Student: A tryptophan on one of the target's strands stands out at this site, between a helix and a glycine-rich loop. The target is a DUF3293 domain-containing protein from Acetobacter, and the binder is a nanobody, numbered sequentially.

Target: MGRVRVLSPALFRAYCLTAYRAGALDVRVGRRARNVTERGDIVFLSACNPGGRRYPDRWNGRMMERLSEQLRRYDYIAGEGRLGRWAESLVAARMPLAKSLCLARLFRQNGVVLVRRDQIARLILLR

Starting nanobody: QVQLQESGGGLVQPGGSLRLSCAASGSISSILLIGWYRQAPGKQREQVATILAGGYTLYADSVKGRFTISRDNAKNTVYLQMNSLKPEDTAVYYCNAWSGLLGAPGDSSWGQGTQVTVSS

In silico complex, binder last:
């Protein structure tokens, strides 16, 4: 069900090359976060394309609405992950990492991208 | 969901060439990565070549310099050009796609593939 596969070299490279953008944030896994002024965790998470399969845009939109309902009590902004012409909707949310991982599992996501002021952005995978 | 169909396999002599095609039912520009995989009898499926959004490519060591992966977004097709074929390249070749960036690795449905046989 929520199985996490061994991260292939291709998928790992895709994560590292993807730009995670929301508002002033423009972040890449493995690089220092810029334009982060507040302490605490910021996480990028999505509800799109669960299980890594492509879903129609309207379906992904409804899933992102469901994710947003779970985020009502947190500060979050809409954004996207982008690599070339590929893009996927996501949010950047100020919330505890542990909670974000619970949401990632609920929406069948592989993990989240964790951003902290002046630290390297990290991909955090579900087990 | 985007459906993928492999074609272009066949029987070829050692040293020969083949071009495999992976035709998609929808736009491949919305797919994060597409890869070619192969499985010989009695062996596990292995990655052969992958092309990412943005055009980056990765190859298994056993095929570097001989195989080339490419994409044609207008035709929604990914190609595997296989040169200098060897008997150990004999396998069923599959293409598969991954679209979710933060999604769990999918249990992708594999098609029937296309058989490549290198024999003299």
């Amino acid at each position: 069900m929520g199985r996490v596969r061994v991260l292939s070299p291709a998928l790992f490279r895709a994560y590292c090359l993807t730009a995670y953008r929301a508002g002033a944030l423009d972040v890449r896994v493995g690089r220092r976060a810029r334009n982060v002024t507040e302490r605490g965790d910021i996480v990028f998470l999505s509800a799109c394309n669960p299980g890594g399969r492509r879903y129609p845009d309207r379906w992904n939109g409804r899933m992102m609405e469901r994710l947003s309902e779970q985020l009502r009590r947190y500060d979050y902004i809409a954004g996207e992950g982008r690599l070339g012409r590929w893009a996927e909707s996501l949010v950047a949310a100020r919330m505890p990492l542990a909670k974000s991982l619970c949401l990632a599992r609920l929406f069948r996501q592989n993990g989240v991208v964790l951003v902290r002021r002046d630290q390297i952005a990290r991909l955090i995978l579900l087990r | 969901q985007v459906q993928l169909q492999e074609s272009g396999g066949g029987l070829v002599q050692p040293g020969g060439s083949l071009r495999l095609s992976c035709a998609a039912s929808g736009s491949i520009s919305s797919i994060l990565l597409i890869g070619w995989y192969r499985q010989a009898p009695g062996k596990q499926r292995e990655q052969v070549a992958t092309i990412l959004a943005g055009g980056y490519t990765l190859y298994a060591d056993s095929v570097k310099g001989r195989f080339t992966i490419s994409r044609d977004n207008a035709k929604n097709t990914v190609y595997l050009q296989m040169n200098s074929l060897k008997p150990e390249d004999t396998a069923v070749y599959y293409c598969n796609a991954w679209s979710g960036l933060l999604g769990a690795p999918g249990d992708s449905s594999w098609g029937q593939g296309t058989q490549v046989t290198v024999s003299s």

Tutor: That tryptophan is the target's W86. All structures and binding effects here are computed, not measured, and may be mistaken. Each mutant is compared with the parent sequence, the best nanobody so far. Swapped residues always belong to the binder, and the partners they touch to the target.

Student: Take L32F+L58F+L101I+G106S. L32 in CDR1 touches A14 and W86, and L58 in CDR2 touches A10. In CDR3, L101 lies against Y15, T18, Y20 and W86, while G106 hydrogen-bonds to G51.

Tutor: Predicted binding is reduced. No reliable pose emerges, so the contacts cannot say why.

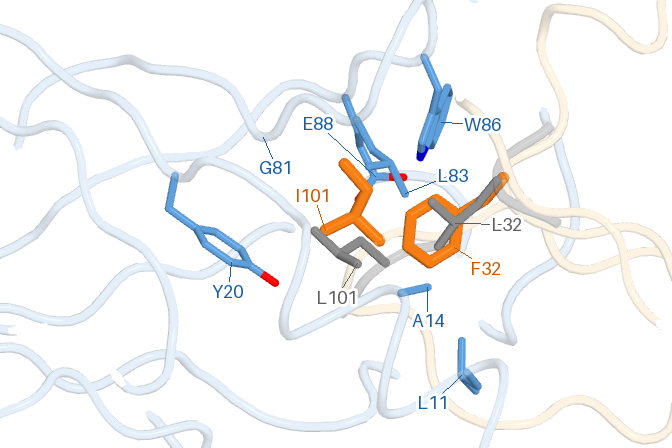
L101I and L32F near target A14, Y20 and W86, with old side chains gray, new ones orange and target residues blue. Each close-up shows one of several predicted models, with close polar atoms joined by dashes; only those that persist from model to model count as bonds in the text.

Student: What about L52Y+L58D in CDR2? L52 meets R13 and A14 on the target helix, and L58 meets A10.

Tutor: Predicted binding is improved, and this becomes the parent sequence. Y52 spans A10, R13, A14 and L17 and hydrogen-bonds to the A10 backbone, while D58 forms a salt bridge with R13. Broader helix coverage and the charge pairing may both help.

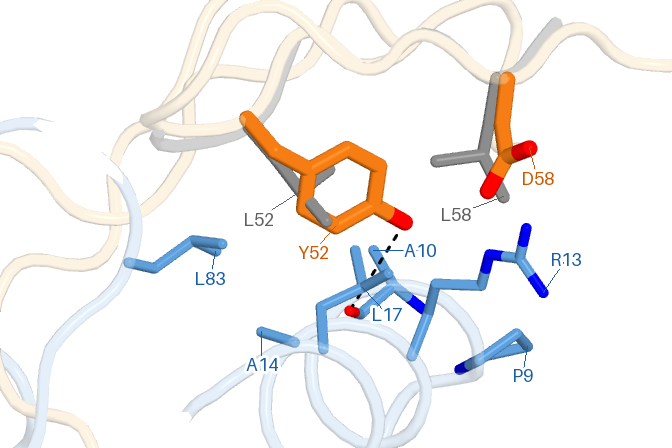
L52Y and L58D with target A10, R13, A14 and L17.

Student: And L33I+G103Q? L33 touches A10 and L11, and G103's backbone bonds to Q109 and N110.

Tutor: This reduces predicted binding. I33 adds A14, but Q103 loses Q109, and the backbone bonds from binder G100 to target G52 and binder L101 to target E88 disappear. A long side chain at 103 may displace CDR3.

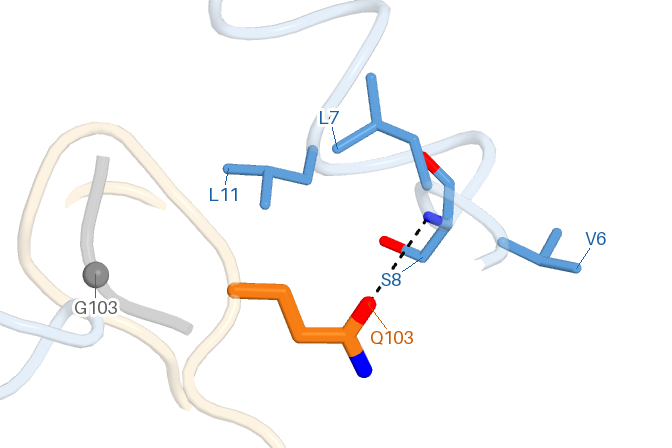
G103Q near target V6, L7 and L11, with the old binder laid onto the new pose.

Student: Consider D58T+S99N+L101Y+S108G. D58 pairs with R13, S99 bonds through its backbone to G52 and W86, L101 nestles by Y15 and W86, and S108 has no lasting partner.

Tutor: Predicted binding is reduced. The salt bridge goes, N99 touches only R54, and Y101 shifts to N49 and E88. Tyrosine may not fit the leucine's hydrophobic niche, though the losses cannot be separated.

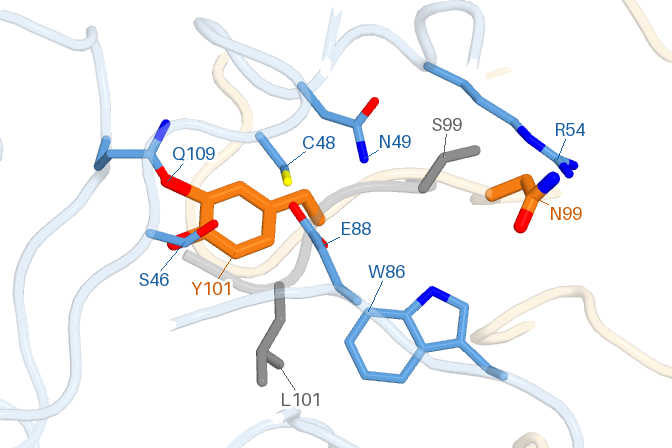
L101Y and S99N with target N49, R54, W86 and E88.

Student: How does Y52W+Y56N+A97G+G106D fare? Y52 covers the helix, Y56 touches L17, and A97 and G106 have no steady contacts in this parent.

Tutor: Predicted binding is greatly reduced, with no dependable pose. Disturbing both helix-facing tyrosines could be costly, but no contacts are available to confirm it.

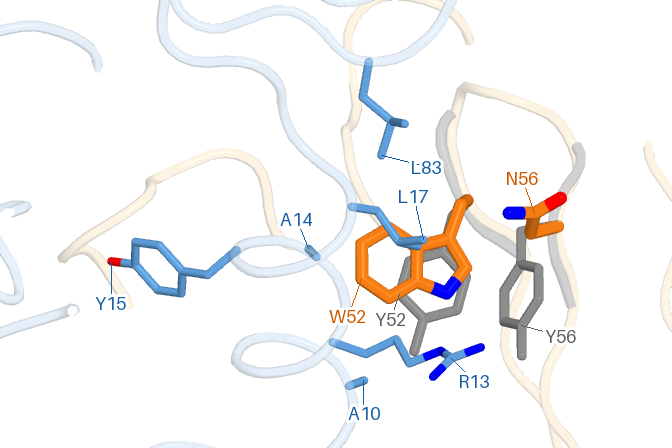
Y52W and Y56N near target R13, A14 and L17, with the mutant laid onto the parent's pose.

Student: What of L102N alone? This CDR3 leucine touches Y15, L45 and Q109, with a backbone bond to N110.

Tutor: Predicted binding is greatly improved, giving a new parent sequence. N102 hydrogen-bonds to the backbones of C48 and N110 and to E88 and Q109, while its own backbone pairs with G51 and G52. These loops offer polar groups that a short amide can probably satisfy and a leucine side chain cannot.

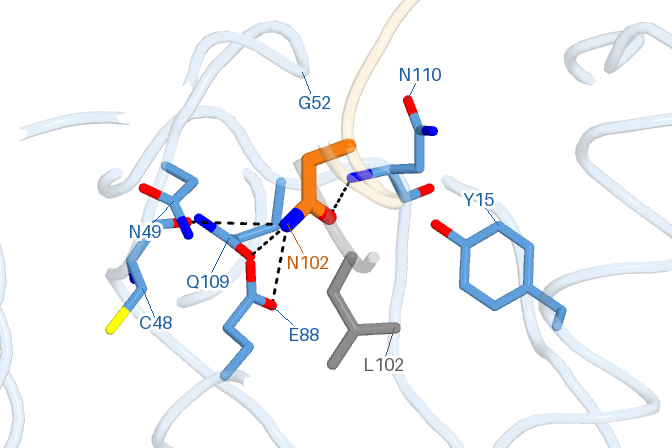
L102N with target C48, G52, E88, Q109 and N110.

Student: Now I31M+W98M+N102H+G103W. I31 grazes W86, W98 rests on L11, N102 holds that polar network, and G103 bonds to N110.

Tutor: Here predicted binding is sharply reduced. M31 still only grazes W86, and M98 leaves L11. W103 finds L11, G51 and G52, but H102 keeps just S46 and Q109 as partners. The larger rings probably break up the network.

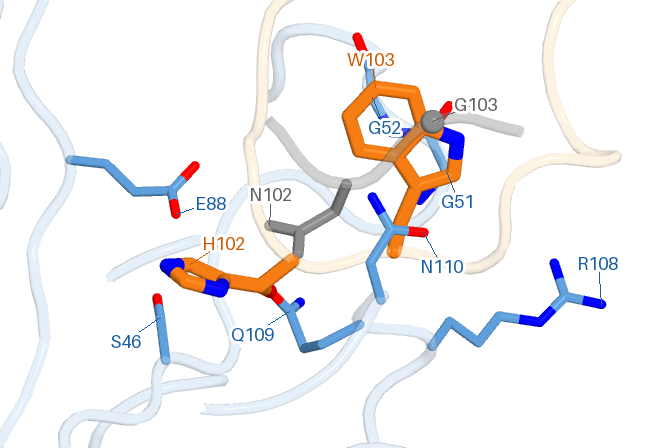
N102H and G103W with target S46, G51, G52 and Q109.

Student: Does S29N matter? S29 in CDR1 only brushes R85 and W86.

Tutor: Predicted binding is essentially unchanged, so the parent stays. N29 leans on R85, and binder N102 loses its bond to target G51. This edge position seems to contribute little.

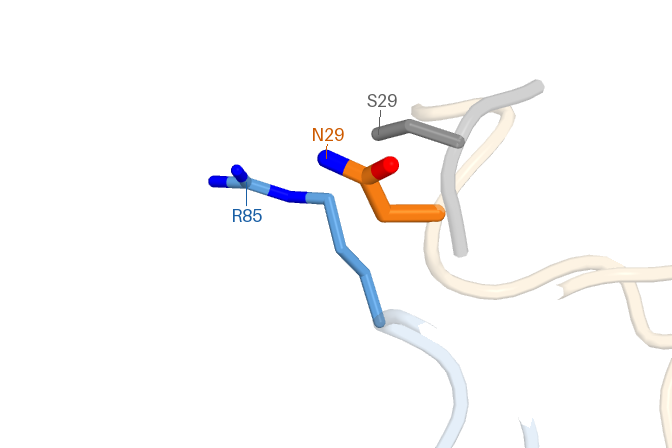
S29N beside target R85.

Student: Take Y56L+G100V+N102Y+G103I. Y56 touches L17 and L83, G100 bonds to G52, and N102 and G103 both bond to N110.

Tutor: Predicted binding is much reduced. L56 keeps only L17. V100, Y102 and I103 all touch the target, but none retains its predecessor's hydrogen bonds. Bulk seems a poor substitute for close polar pairing.

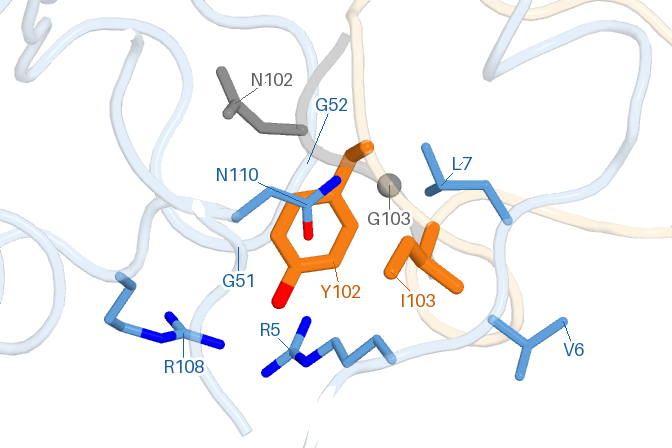
N102Y and G103I with target R5, L7, G51, G52 and N110.

Student: And S99V+D107T in CDR3? S99's backbone bonds to W86, and D107 lies against G51.

Tutor: The pair reduces predicted binding. V99 keeps its bond and adds R54, but T107 scarcely reaches G51, and binder G100 and N102 lose backbone bonds to target G52 and G51. The loop may loosen, through either swap.

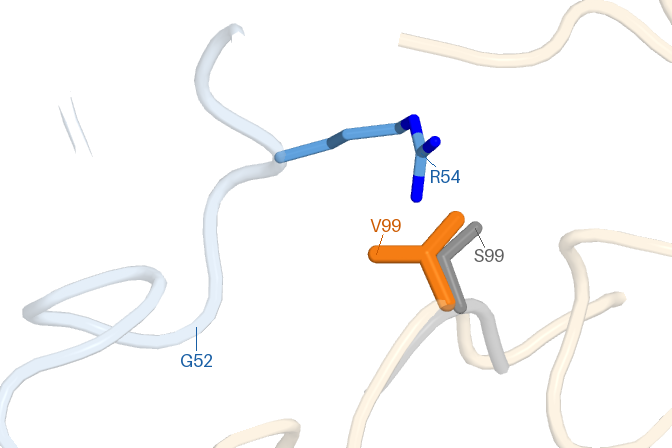
S99V with target G52 and R54.

Student: What does L32I do? L32 sits between A14 and W86.

Tutor: It leaves predicted binding about unchanged and is not kept. I32 holds both partners and adds L83, so this hydrophobic patch appears to accept either shape.

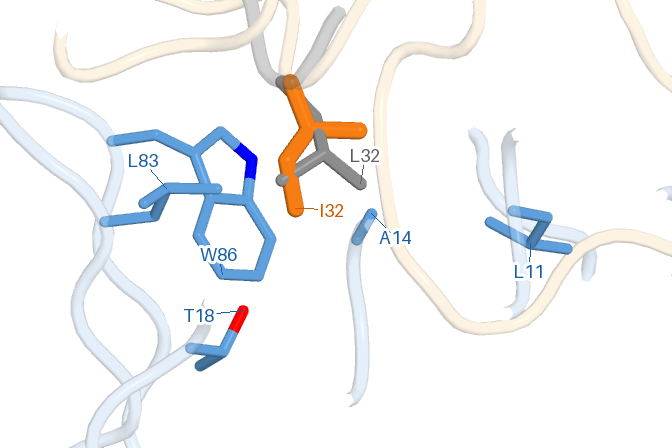
L32I with target A14, L83 and W86.

Student: Consider I31Q+Y52W+L101H+D107F. I31 skims W86, Y52 covers R13, A14 and L17, L101 touches A14, Y15 and W86, and D107 meets G51.

Tutor: Predicted binding is greatly reduced, and the pose is too uncertain to interpret. Both mutants containing Y52W behave this way, which is suggestive, but each carries other swaps.

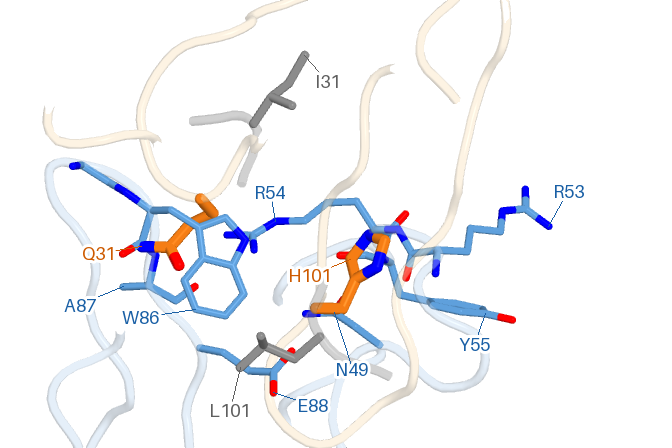
L101H and I31Q near target R54, W86 and E88, with the mutant laid onto the parent's pose.

Student: How about L33F+Y56W+S99L+N102L? L33 touches A10, Y56 touches L17 and L83, S99 bonds to W86, and N102 ties the target loops together.

Tutor: Predicted binding is steeply reduced. F33 gains L11 and A14, W56 loses L83, and L99 keeps its bond. L102 returns to Y15 and L45, giving up most of the network. That is the likeliest cause, since the opposite swap helps so much alone.

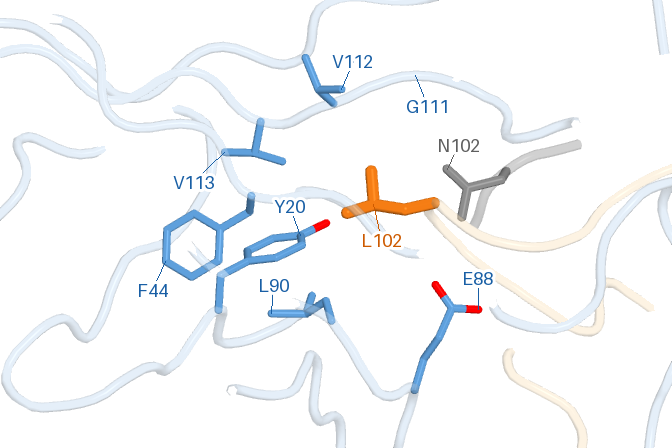
N102L near target Y20, F44 and E88, with the old binder laid onto the new pose.

Student: Now S30R+L32W+L33G+Y52L. S30 grazes W86, L32 touches A14 and W86, L33 touches A10, and Y52 lies along the helix.

Tutor: Predicted binding is greatly reduced. R30 stays marginal, while W32 spreads across the patch and hydrogen-bonds to T18. However, G33 loses contact, L52 no longer reaches L17, and binder D58 parts from target R13. The weakened hold on the helix may outweigh the tryptophan's gains.

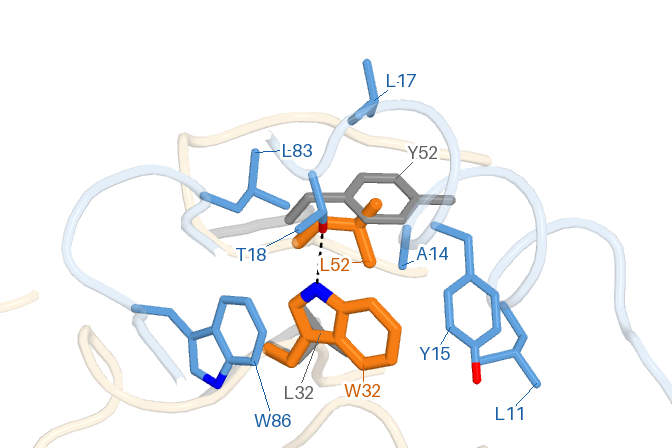
L32W and Y52L with target A14, L17, T18 and W86.

Student: What about A53N+W98I+S99V+G103S? A53 in CDR2 touches L83, W98 touches L11, and the backbones of S99 and G103 bond to W86 and N110 respectively.

Tutor: Predicted binding is improved, and all these swaps enter the parent sequence. N53 lies along G84, R85 and W86 and hydrogen-bonds to the R85 backbone, while the others keep their partners. Binder N102 gains a bond to target N49 but loses those to G51 and Q109. N53 is a plausible contributor, though not isolated. S99V also appears in a weaker mutant, so its own effect is unclear.

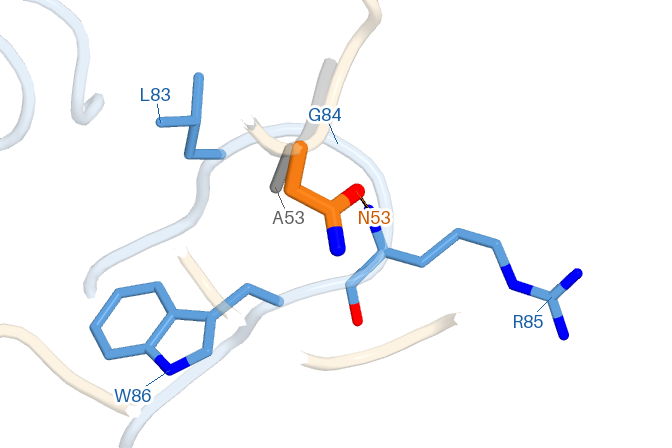
A53N with target L83, G84, R85 and W86.

Student: And S30T? S30 lightly touches R54, R85 and W86.

Tutor: Predicted binding is virtually unchanged, and the parent stands. T30 makes the same faint contacts, so its extra methyl probably has little to press against.

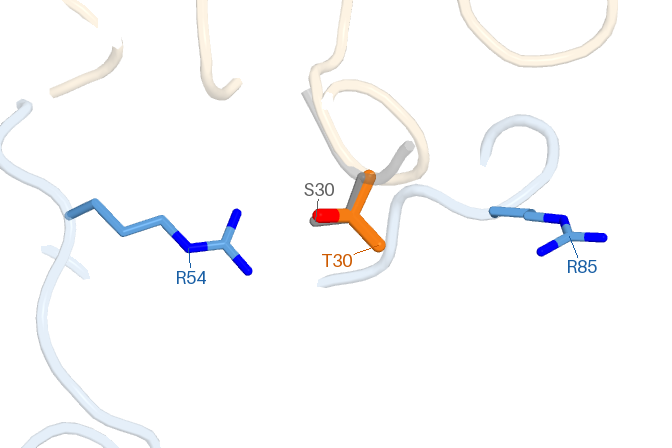
S30T with target R54 and R85.

Student: Take Y52I+N53A. Y52 spans A10 to L17, and N53 bonds to the R85 backbone.

Tutor: Together they reduce predicted binding. I52 reaches only R13 and A14, and A53 falls back on L83 and W86 without the hydrogen bond. Binder D58 again loses target R13, as it does with leucine at 52, hinting that the tyrosine supports that salt bridge.

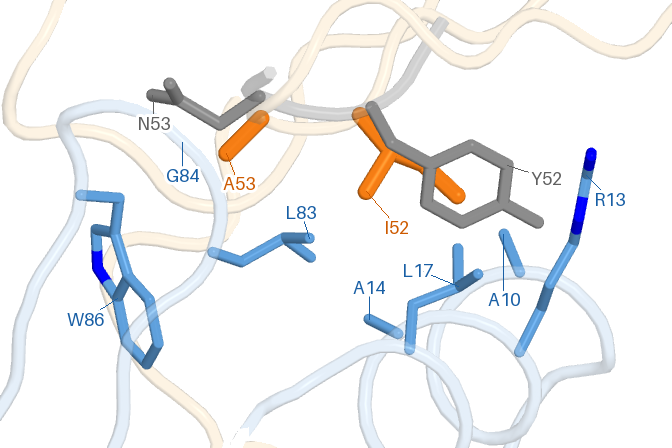
Y52I and N53A with target R13, A14, L17 and W86.

Student: What happens with I98V+N102S? I98 touches L11, and N102 bonds to the backbones of N49, G52, R108 and N110.

Tutor: Predicted binding is roughly unchanged, so neither is adopted. V98 only just reaches L11, while S102 bonds to N49 and G52 and still touches Q109. Another small polar side chain can apparently do much of asparagine's job.

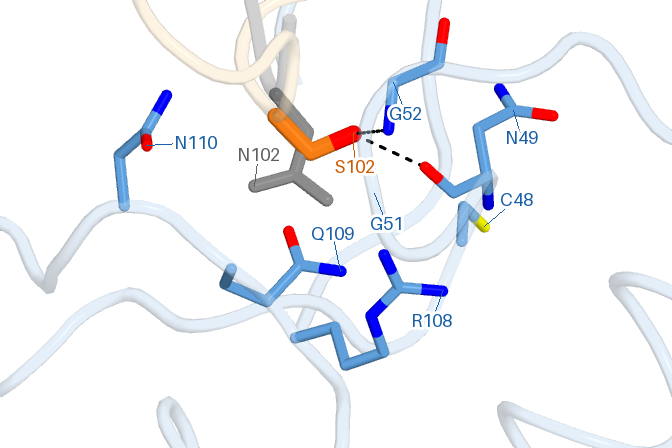
N102S with target N49, G52, Q109 and N110.

Student: Which design is best overall?

Tutor: The one carrying L52Y+A53N+L58D+W98I+S99V+L102N+G103S. Its predicted binding is greatly improved over the start, and its modelled interface is confident.

Final nanobody: QVQLQESGGGLVQPGGSLRLSCAASGSISSILLIGWYRQAPGKQREQVATIYNGGYTDYADSVKGRFTISRDNAKNTVYLQMNSLKPEDTAVYYCNAIVGLNSAPGDSSWGQGTQVTVSS

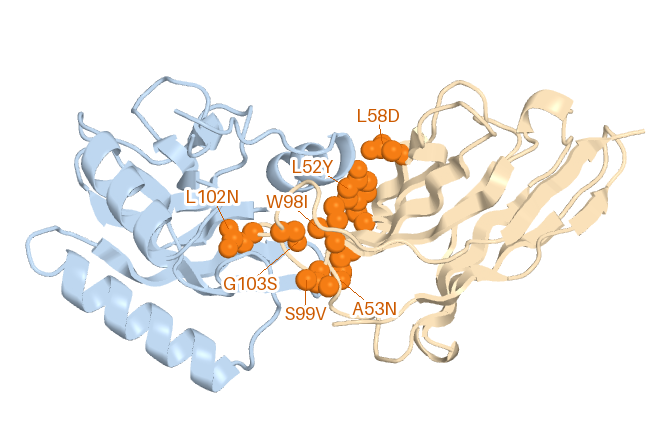
The whole final complex, with the target pale blue, the binder pale orange and side chains that differ from the start as orange spheres.

Student: So what does this target want from a binder?

Tutor: The predictions most clearly favor a small polar residue at binder 102, asparagine or perhaps serine, bonding to the target loops around N49, G52 and N110. Along the target helix they favor binder Y52, with D58 opposite target R13 and Y56 against target L17. Around target A14 and W86 they favor aliphatic side chains: leucine or isoleucine at binder 32, and leucine at 101. Binder N53 suits the backbone of target R85, while binder 29 and 30 tolerate modest swaps.

The predictions argue against leucine at binder 102. They also disfavor rings there, large side chains at 100 and 103, and replacing Y52 or L101, although that evidence comes from combined swaps. Extra contact seems not to pay when it costs the CDR3 hydrogen bonds or the salt bridge.